# Side-chain chemistry at a nanobody interface with an Acinetobacter DUF7674 protein

A site that mixes hydrocarbon with charge poses a problem of compromise: a binder must cover the nonpolar side chains without stripping water from polar groups that it cannot supply with new partners. The site studied here, on a DUF7674 domain-containing protein from the Acinetobacter calcoaceticus/baumannii complex, was of this kind. Its helices and loops placed leucine, isoleucine and phenylalanine beside amides, hydroxyls and charged groups.

Target sequence: MTNTEEFFERVLREIPELRNFYQDELNYWAPEKPPLTLFMSNFARELLTLNIDNELLIKILNLIELAISSSNDNLSNAVATGFLETLYFNFPKESKESFHSILGEKARDHIDRLASFYG

Starting nanobody (VHH) sequence: QVQLVESGGGLAQAGGSLRLSCAASGRRRFNYVMAWFRQPPGKEREFVAAGDWLVDKTYYADSVKGRFTISRDNAKNTVYLQMNSLKPEDTAVYYCAADGSPDSVDPDDYDYWGQGTQVTVSS

Predicted starting complex, target first:
């Protein structure tokens, strides 16, 4: 995974229902690009409004792990701080422990360091 | 709002089988945690089985282990309780519940409840 556009497109391929939101965000900010971390955060919030089963969620978590493992700091930082953090902290309370347990190694490490930092 | 509708209850003979269904609907996102409780005549509601479908882990009361199986059809957002080797003491109103703690036997930990379906097992 080489850039943030690839991350968005791979998630959109798995969850086509996000395509209208994605395009609406681009249109709202045009001719400028949306601020990347905000775009990633809003994309995660929109994902959480959808009916996502565990199989599909695991596919998304695998894409997150690929992005965070990338040597492209723009990609890895935007996915970690925008997409992953928003997804985790807004995840259903009753399922948050189980969600934490299925995170990839780098994603979980990021969340655990964040939790330690705030408290 | 999550709406839970149970079905499949009825009369069975001891040693027989029944399959209960619970269909979940509403604006809520996918319900990862779903459970069955039962209320025997004159008794309080008690835990039967639960599934944490995010991690595909299941939990059973000791009294039903090996006889009952909880399962899920993700395409239909429907949870099942396969009840085999039925005993008269399995007679109860069976309730579906959602969005509780997956390893909790406490009914108060579950946010949504169905209306219940009667299961009666005669000897």
């Amino acid at each position: 995974m080489t850039n943030t556009e690839e991350f968005f497109e791979r998630v959109l391929r798995e969850i086509p229902e996000l395509r209208n939101f994605y395009q609406d965000e681009l249109n709202y900010w045009a001719p400028e690009k949306p601020p990347l971390t905000l775009f990633m955060s809003n994309f995660a919030r929109e994902l959480l409004t959808l009916n996502i089963d565990n199989e599909l969620l695991i596919k998304i978590l695998n894409l997150i792990e690929l992005a965070i493992s990338s040597s492209n700091d723009n990609l890895s930082n935007a996915v970690a701080t925008g997409f992953l953090e928003t997804l985790y902290f807004n995840f259903p309370k009753e399922s948050k422990e189980s969600f934490h347990s299925i995170l990839g190694e780098k994603a979980r490490d990021h969340i655990d360091r964040l939790a330690s930092f705030y408290g | 709002q999550v709406q839970l509708v149970e079905s499949g209850g009825g009369l069975a003979q001891a040693g027989g089988s029944l399959r209960l269904s619970c269909a979940a609907s509403g604006r809520r996102r996918f319900n990862y945690v779903m459970a069955w409780f039962r209320q025997p005549p004159g008794k309080e509601r008690e835990f039967v089985a639960a599934g944490d479908w995010l991690v595909d882990k299941t939990y059973y009361a000791d009294s039903v282990k090996g006889r009952f199986t909880i399962s899920r059809d993700n395409a239909k957002n429907t949870v099942y309780l396969q009840m085999n080797s039925l005993k008269p003491e399995d007679t109860a109103v069976y309730y579906c519940a959602a969005d509780g703690s997956p390893d909790s036997v406490d009914p108060d930990d579950y946010d949504y409840w169905g209306q219940g379906t009667q299961v009666t097992v005669s000897s």

Structures and outcomes alike came from computational prediction, and none was measured in an assay. Residues were numbered sequentially along each chain, without an antibody numbering scheme. Each mutant was made from, and compared with, the best design up to that point, called the template.

## The surface around the target's Phe91

In the starting model, the binder's Tyr32 in CDR1 and Leu54 in CDR2 both lay against the target's Phe91. Other CDR1 residues met the target's loops, while CDR3 approached its Glu94.

With Y32L, predicted affinity decreased sharply. The binder's Tyr32 had hydrogen-bonded to the backbone of the target's Ile52 while resting against its Asp53 and Phe91. Leucine kept hydrophobic character but offered neither a ring nor a hydroxyl, and either loss might have mattered. The mutant could not be placed reliably on the target, so its own contacts remained unknown.

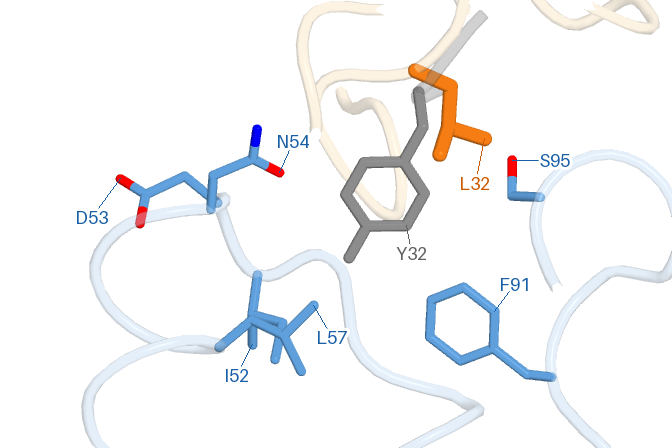
Y32L is shown near the target's Ile52, Asp53 and Phe91, with the old side chain in gray, the new one in orange and target residues in blue. Throughout, dashed lines are the polar contacts of just the one model drawn; the discussion ignores those that don't recur across predictions.

The double mutant D56L+D99A made the modelled interaction much weaker. The binder's Asp56, in CDR2, had formed a hydrogen bond with the target's Asn54, and its Asp99, in CDR3, had pressed against the like-charged Glu94 of the target. The changes thus removed both a polar contact and a likely repulsion. No dependable pose emerged, and the loss could not be assigned to either change.

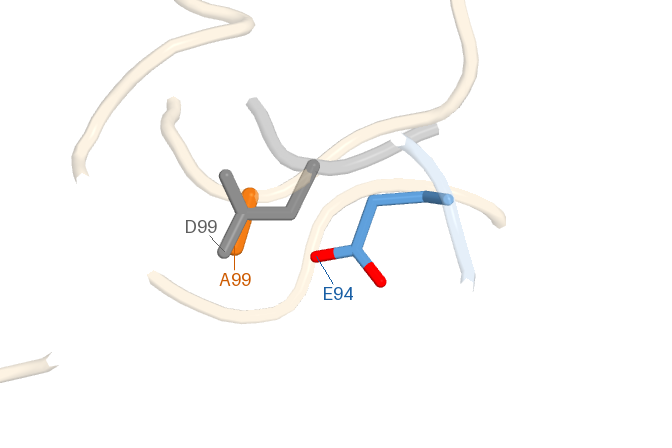
The binder's D99A change is shown beside the target's Glu94.

R29K+V55Y was computed to be strongly unfavorable. In the template, the binder's Arg29 lay on the target's Pro92 and its Val55 on the target's Ser98. Lysine preserved the charge but lacked the flat guanidinium group, while tyrosine was far bulkier than valine. Either could have disturbed the fit, and the uncertain mutant structure did not distinguish them.

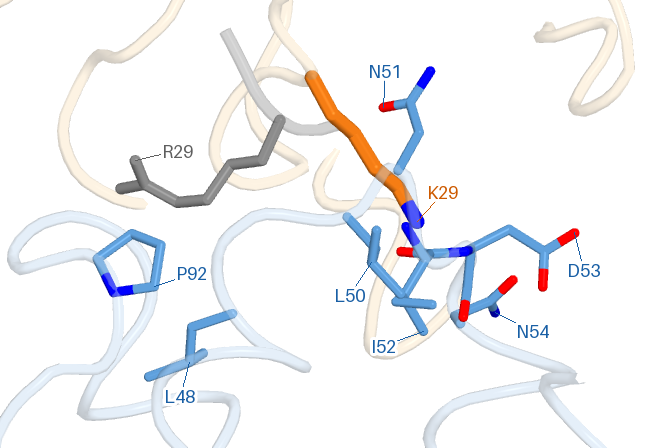
R29K is shown near the target's Asn51 and Pro92, with the mutant laid onto the template's pose.

Y32V also brought a large decrease in predicted affinity, with no well-defined complex. Valine was shorter than leucine and equally unable to make a side-chain hydrogen bond to the target's Ile52 backbone. Together, the two mutants suggested that an aliphatic group was insufficient at binder position 32.

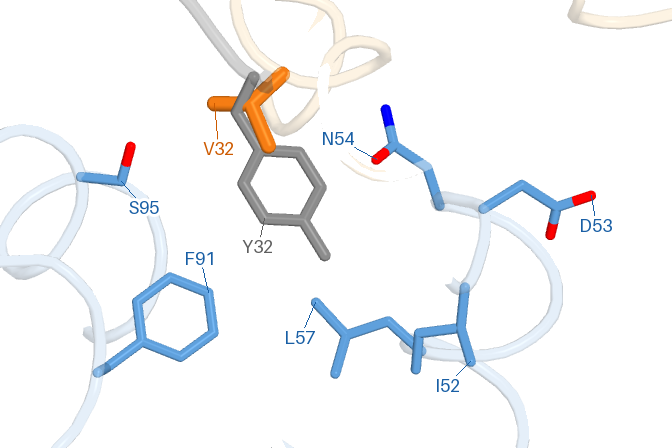
Y32V is shown with the target's Ile52, Asp53 and Phe91.

The modelled interaction became far weaker with L54F. The binder's Leu54 had nestled among the target's Asn54, Phe91, Ser98, Phe99 and Ile102. Phenylalanine might seem well matched to such aromatic neighbors, but its rigid, larger ring may not have fitted a space suited to a branched chain. That remained an inference, since the mutant's placement was unresolved.

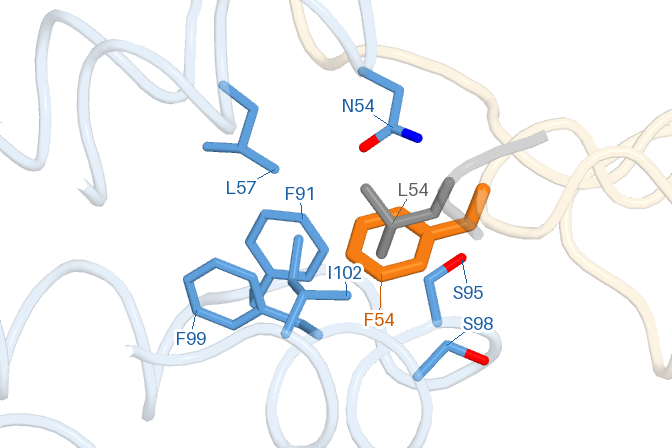
L54F is shown among the target's Asn54, Phe91, Ser98, Phe99 and Ile102.

## The face bearing the target's Asn54 and Ser98

Predicted affinity decreased with D52L, though less severely than with the preceding mutants. The binder's Asp52, in CDR2, had hydrogen-bonded to the target's Ser98. Leucine had a similar branched outline but no side-chain acceptor, so the serine presumably lost its partner. The prediction gave no trustworthy pose in which to check this.

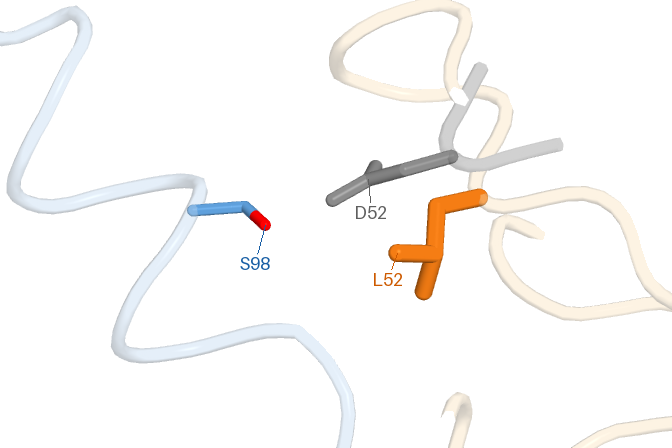
The binder's D52L change is shown next to the target's Ser98.

L54G was computed to be highly unfavorable and left the binding geometry undetermined. Glycine removed the entire side chain that had lain against the target's Phe91, Phe99 and Ile102, and it probably loosened CDR2 as well. With both a larger and a smaller residue disfavored, this position appeared to need a close match in volume.

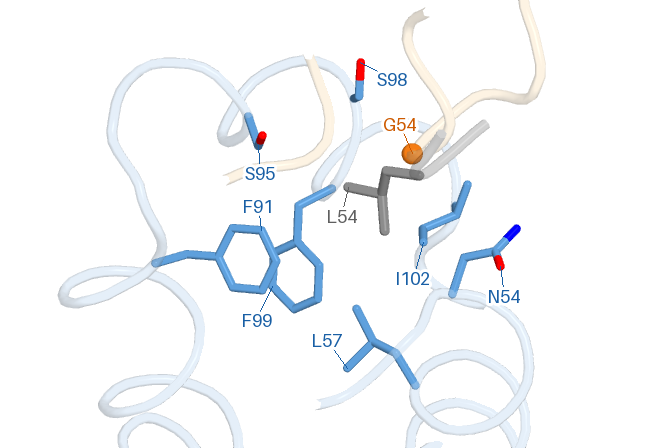
L54G is shown near the target's Phe91, Phe99 and Ile102, with the mutant superimposed on the template's pose.

For Y32H, the modelled interaction was again much weaker, and no reliable complex was obtained. Histidine retained an aromatic ring and could donate a hydrogen bond, but it was shorter and more polar than tyrosine. All three replacements at binder position 32 were therefore consistent with a need to cover the target's Phe91 while also reaching the backbone of its Ile52.

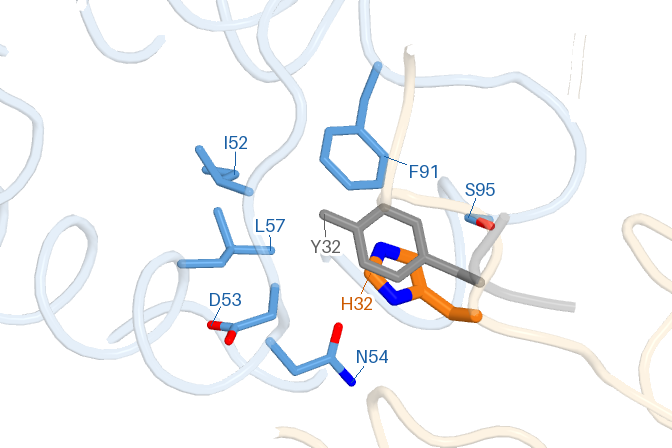
Y32H is shown beside the target's Ile52, Asp53 and Phe91.

D56N increased predicted affinity and became the template. The binder's Asp56 had hydrogen-bonded to the target's Asn54, whereas the new asparagine only grazed it, so the contacts did not explain the gain. A neutral amide may have been cheaper to desolvate than a carboxylate. Leucine had also removed this charge, but it was nonpolar and had been accompanied by D99A, so that mutant offered no clean comparison.

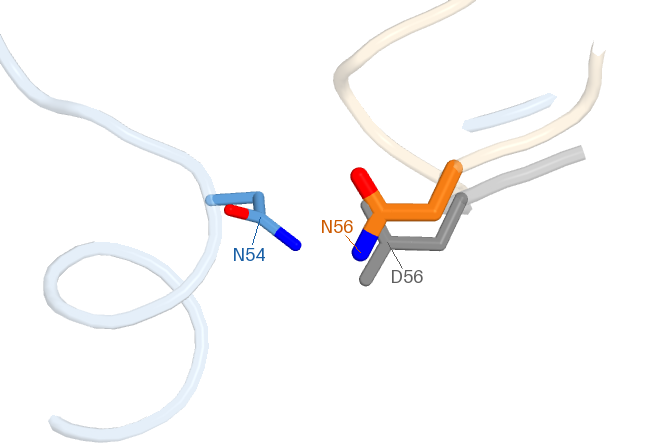
The binder's D56N change is shown with the target's Asn54.

On the new template, L54R caused a steep decrease in predicted affinity and gave no credible pose. Arginine brought a long, charged side chain to the position that had faced the target's Phe91, Phe99 and Ile102, where burying a charge would be costly. Taken with phenylalanine and glycine, it suggested that both the shape and the nonpolar character of leucine counted.

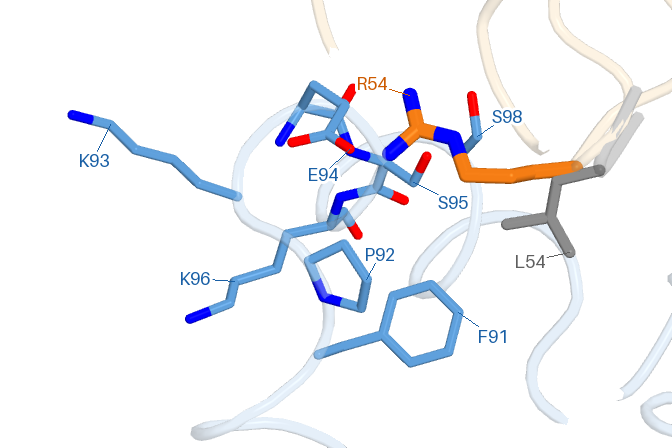
L54R is shown near the target's Phe91, Lys93, Glu94 and Ser98, with the mutant overlaid on the template's pose.

## CDR1 and CDR3 against the target's loops

With F30M+D99G, the modelled interaction grew stronger, and both changes were carried forward. The binder's Phe30 had lain along the target's Asn51, Ile52 and Asp53, with a backbone hydrogen bond to Asn51. Methionine kept the Ile52 contact but otherwise met the target's Leu47, Leu48 and Phe91, a more hydrophobic setting that plausibly suited its flexible chain. Meanwhile, the binder's Gly99 only brushed the target's Lys93 and Glu94, and the close approach of two carboxylates was gone. Both effects were chemically reasonable, but this mutant could not apportion the gain.

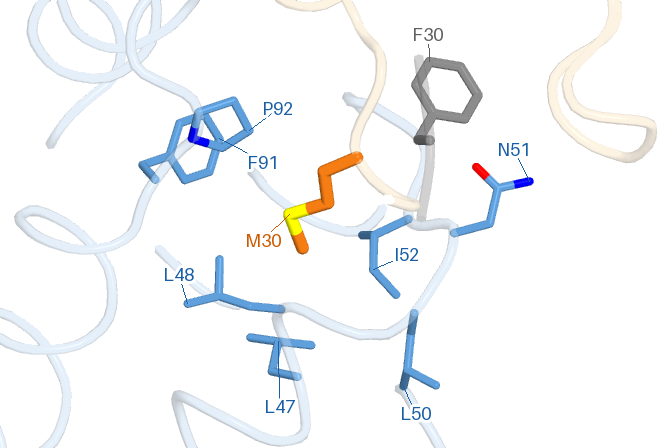
F30M is shown among the target's Leu47, Leu48, Asn51, Ile52 and Phe91.

G99Q+D111Y was computed to be very unfavorable. The template's Asp111, in CDR3, had formed a salt bridge with the target's Lys93, which tyrosine could not reproduce. At the same time, glutamine added bulk where the binder's Gly99 had skirted the target's Lys93 and Glu94. The complex was too uncertain to show which change did the harm.

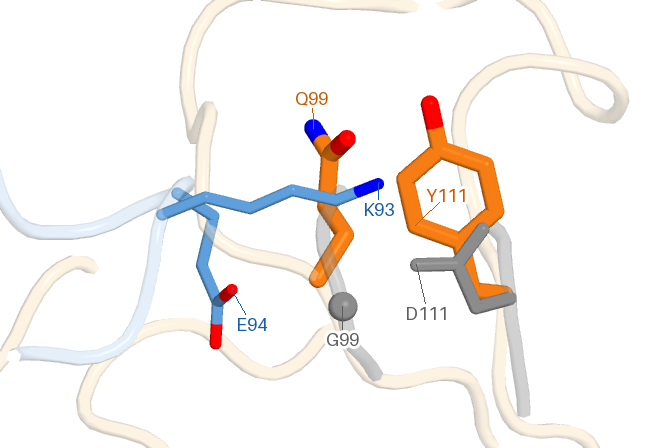
G99Q+D111Y is shown near the target's Lys93 and Glu94, with the mutant laid onto the template's pose.

Predicted affinity increased with N31I, which then served as the template. Neither asparagine nor isoleucine at this CDR1 position touched the target consistently, but the neighboring Met30 of the binder gained a contact with the target's Pro92. The effect was probably indirect, perhaps because the β-branched residue restricted the loop to a shape that seated the methionine better.

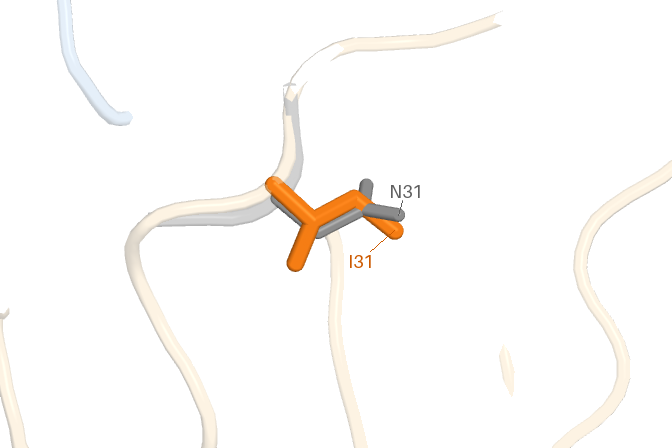
The binder's N31I change is shown alone, as no target residue lay close enough to be drawn.

M30Y weakened the modelled interaction greatly. Methionine had touched the target's Leu47, Leu48, Ile52, Phe91 and Pro92, whereas tyrosine lay along its Asn51, Ile52 and Asp53, much as the original phenylalanine had. The salt bridge that by then joined the binder's Arg29 to the target's Glu94 was lost, as was a backbone hydrogen bond from the binder's Leu54 to the target's Asn54. Both aromatic residues thus appeared less able than methionine to enter the hydrophobic patch.

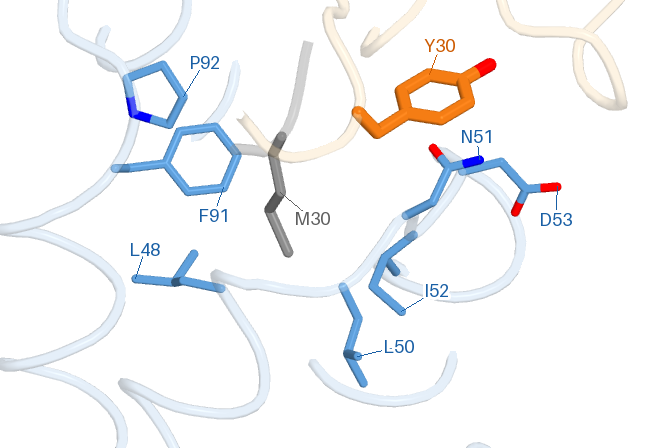
M30Y is shown with the target's Leu48, Asn51, Ile52, Asp53, Phe91 and Pro92.

A large decrease in predicted affinity followed G99H+G100H. In this template, the binder's Gly99 made a backbone hydrogen bond to the target's Lys93, and its Gly100 lightly touched the target's Glu94. Two imidazole rings could have crowded this approach or denied CDR3 a conformation open to glycine. With no secure pose, neither explanation could be confirmed and neither change singled out.

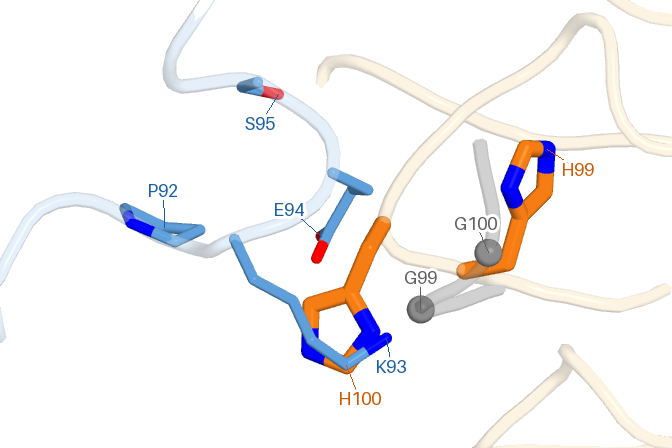
G99H+G100H is shown by the target's Pro92, Lys93, Glu94 and Ser95, with the mutant superimposed on the template's pose.

## The flanks at the target's Ser98 and Glu94

V55P was computed to be markedly unfavorable, and the mutant had no settled position on the target. The binder's Val55 had rested on the target's Ser98. Proline was similar in size, but it removed a backbone NH and constrained the chain directly beside the binder's Leu54, possibly distorting CDR2. The earlier tyrosine, although paired with R29K, was likewise compatible with a position that tolerated little alteration in shape.

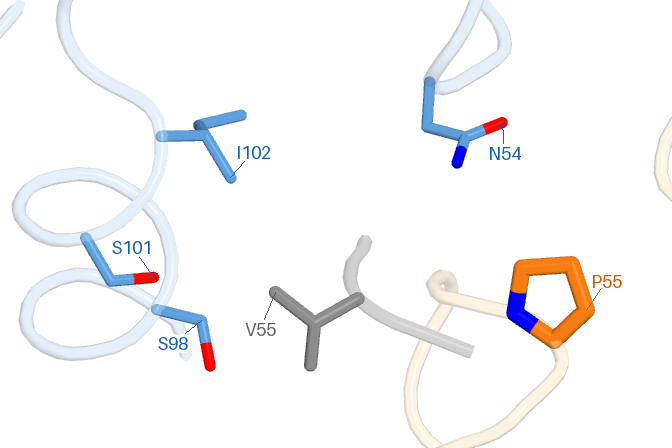
V55P is shown near the target's Asn54, Ser98, Ser101 and Ile102, with the mutant overlaid on the template's pose.

G99Q alone made the modelled interaction far weaker. Glutamine gave up glycine's backbone hydrogen bond to the target's Lys93 and made only glancing contact with its Glu94. Losses spread across the interface: the binder's Arg29 no longer paired with the target's Glu94, its Met30 left the target's Pro92, and its Leu54 lost the backbone bond to the target's Asn54. Even a neutral side chain therefore seemed to hinder close approach here. It also followed that the earlier G99Q+D111Y result could not establish the importance of the binder's Asp111.

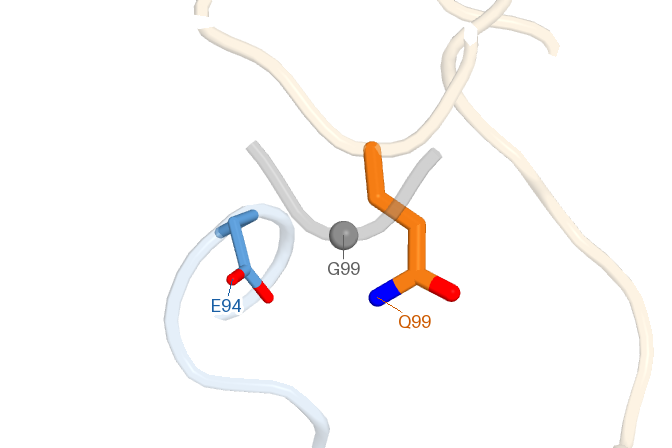
The binder's G99Q change is shown beside the target's Glu94.

With G99E, predicted affinity decreased substantially. In place of the backbone bond to the target's Lys93, glutamate set a negative charge against the target's Glu94, recalling the starting aspartate. The binder's Arg29 exchanged its salt bridge for contact with the target's Pro92. The binder's Met30 withdrew from the target's Leu47 and Leu48 to lie on its Asn51, forming a backbone hydrogen bond there. Repulsion probably contributed, but since glutamine had also been disfavored, side-chain bulk was the more general explanation.

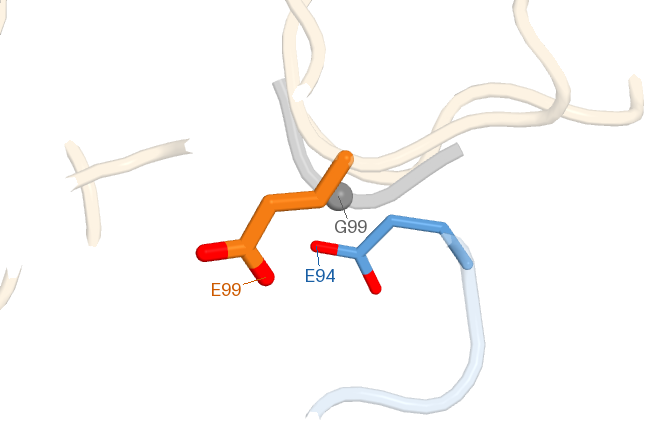
The binder's G99E change is shown against the target's Glu94.

## What the target wants from a binder

The best design combined F30M+N31I+D56N+D99G. Its predicted affinity was much higher than that of the starting nanobody, and its interface was modelled with confidence.

Final nanobody sequence: QVQLVESGGGLAQAGGSLRLSCAASGRRRMIYVMAWFRQPPGKEREFVAAGDWLVNKTYYADSVKGRFTISRDNAKNTVYLQMNSLKPEDTAVYYCAAGGSPDSVDPDDYDYWGQGTQVTVSS

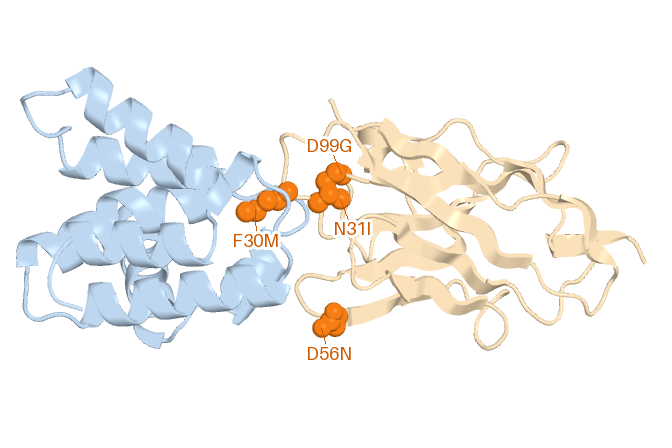
The whole final complex is shown with the target in pale blue, the binder in pale orange and the side chains that differ from the start as orange spheres.

The predictions favored a closely fitted hydrophobic center built around the target's Phe91. Binder position 54 called for leucine against the target's Phe91, Phe99 and Ile102. Position 32 called for tyrosine, which joined ring packing to a hydrogen bond with the target's Ile52 backbone. At position 30, flexible methionine reached the target's Leu47 and Leu48, apparently helped by isoleucine at position 31.

Around this center, the predictions favored an acceptor at binder position 52 for the target's Ser98, valine at 55, a neutral amide at 56, and glycine at 99, whose backbone could reach the target's Lys93. The binder's Arg29 and Asp111 complemented the target's Glu94 and Lys93, respectively, although neither was changed in isolation. The features computed to be unfavorable were shorter substitutes for Tyr32, altered size or added charge at 54, tyrosine at 30, leucine at 52, proline at 55, and a bulky side chain at 99, whether neutral or acidic.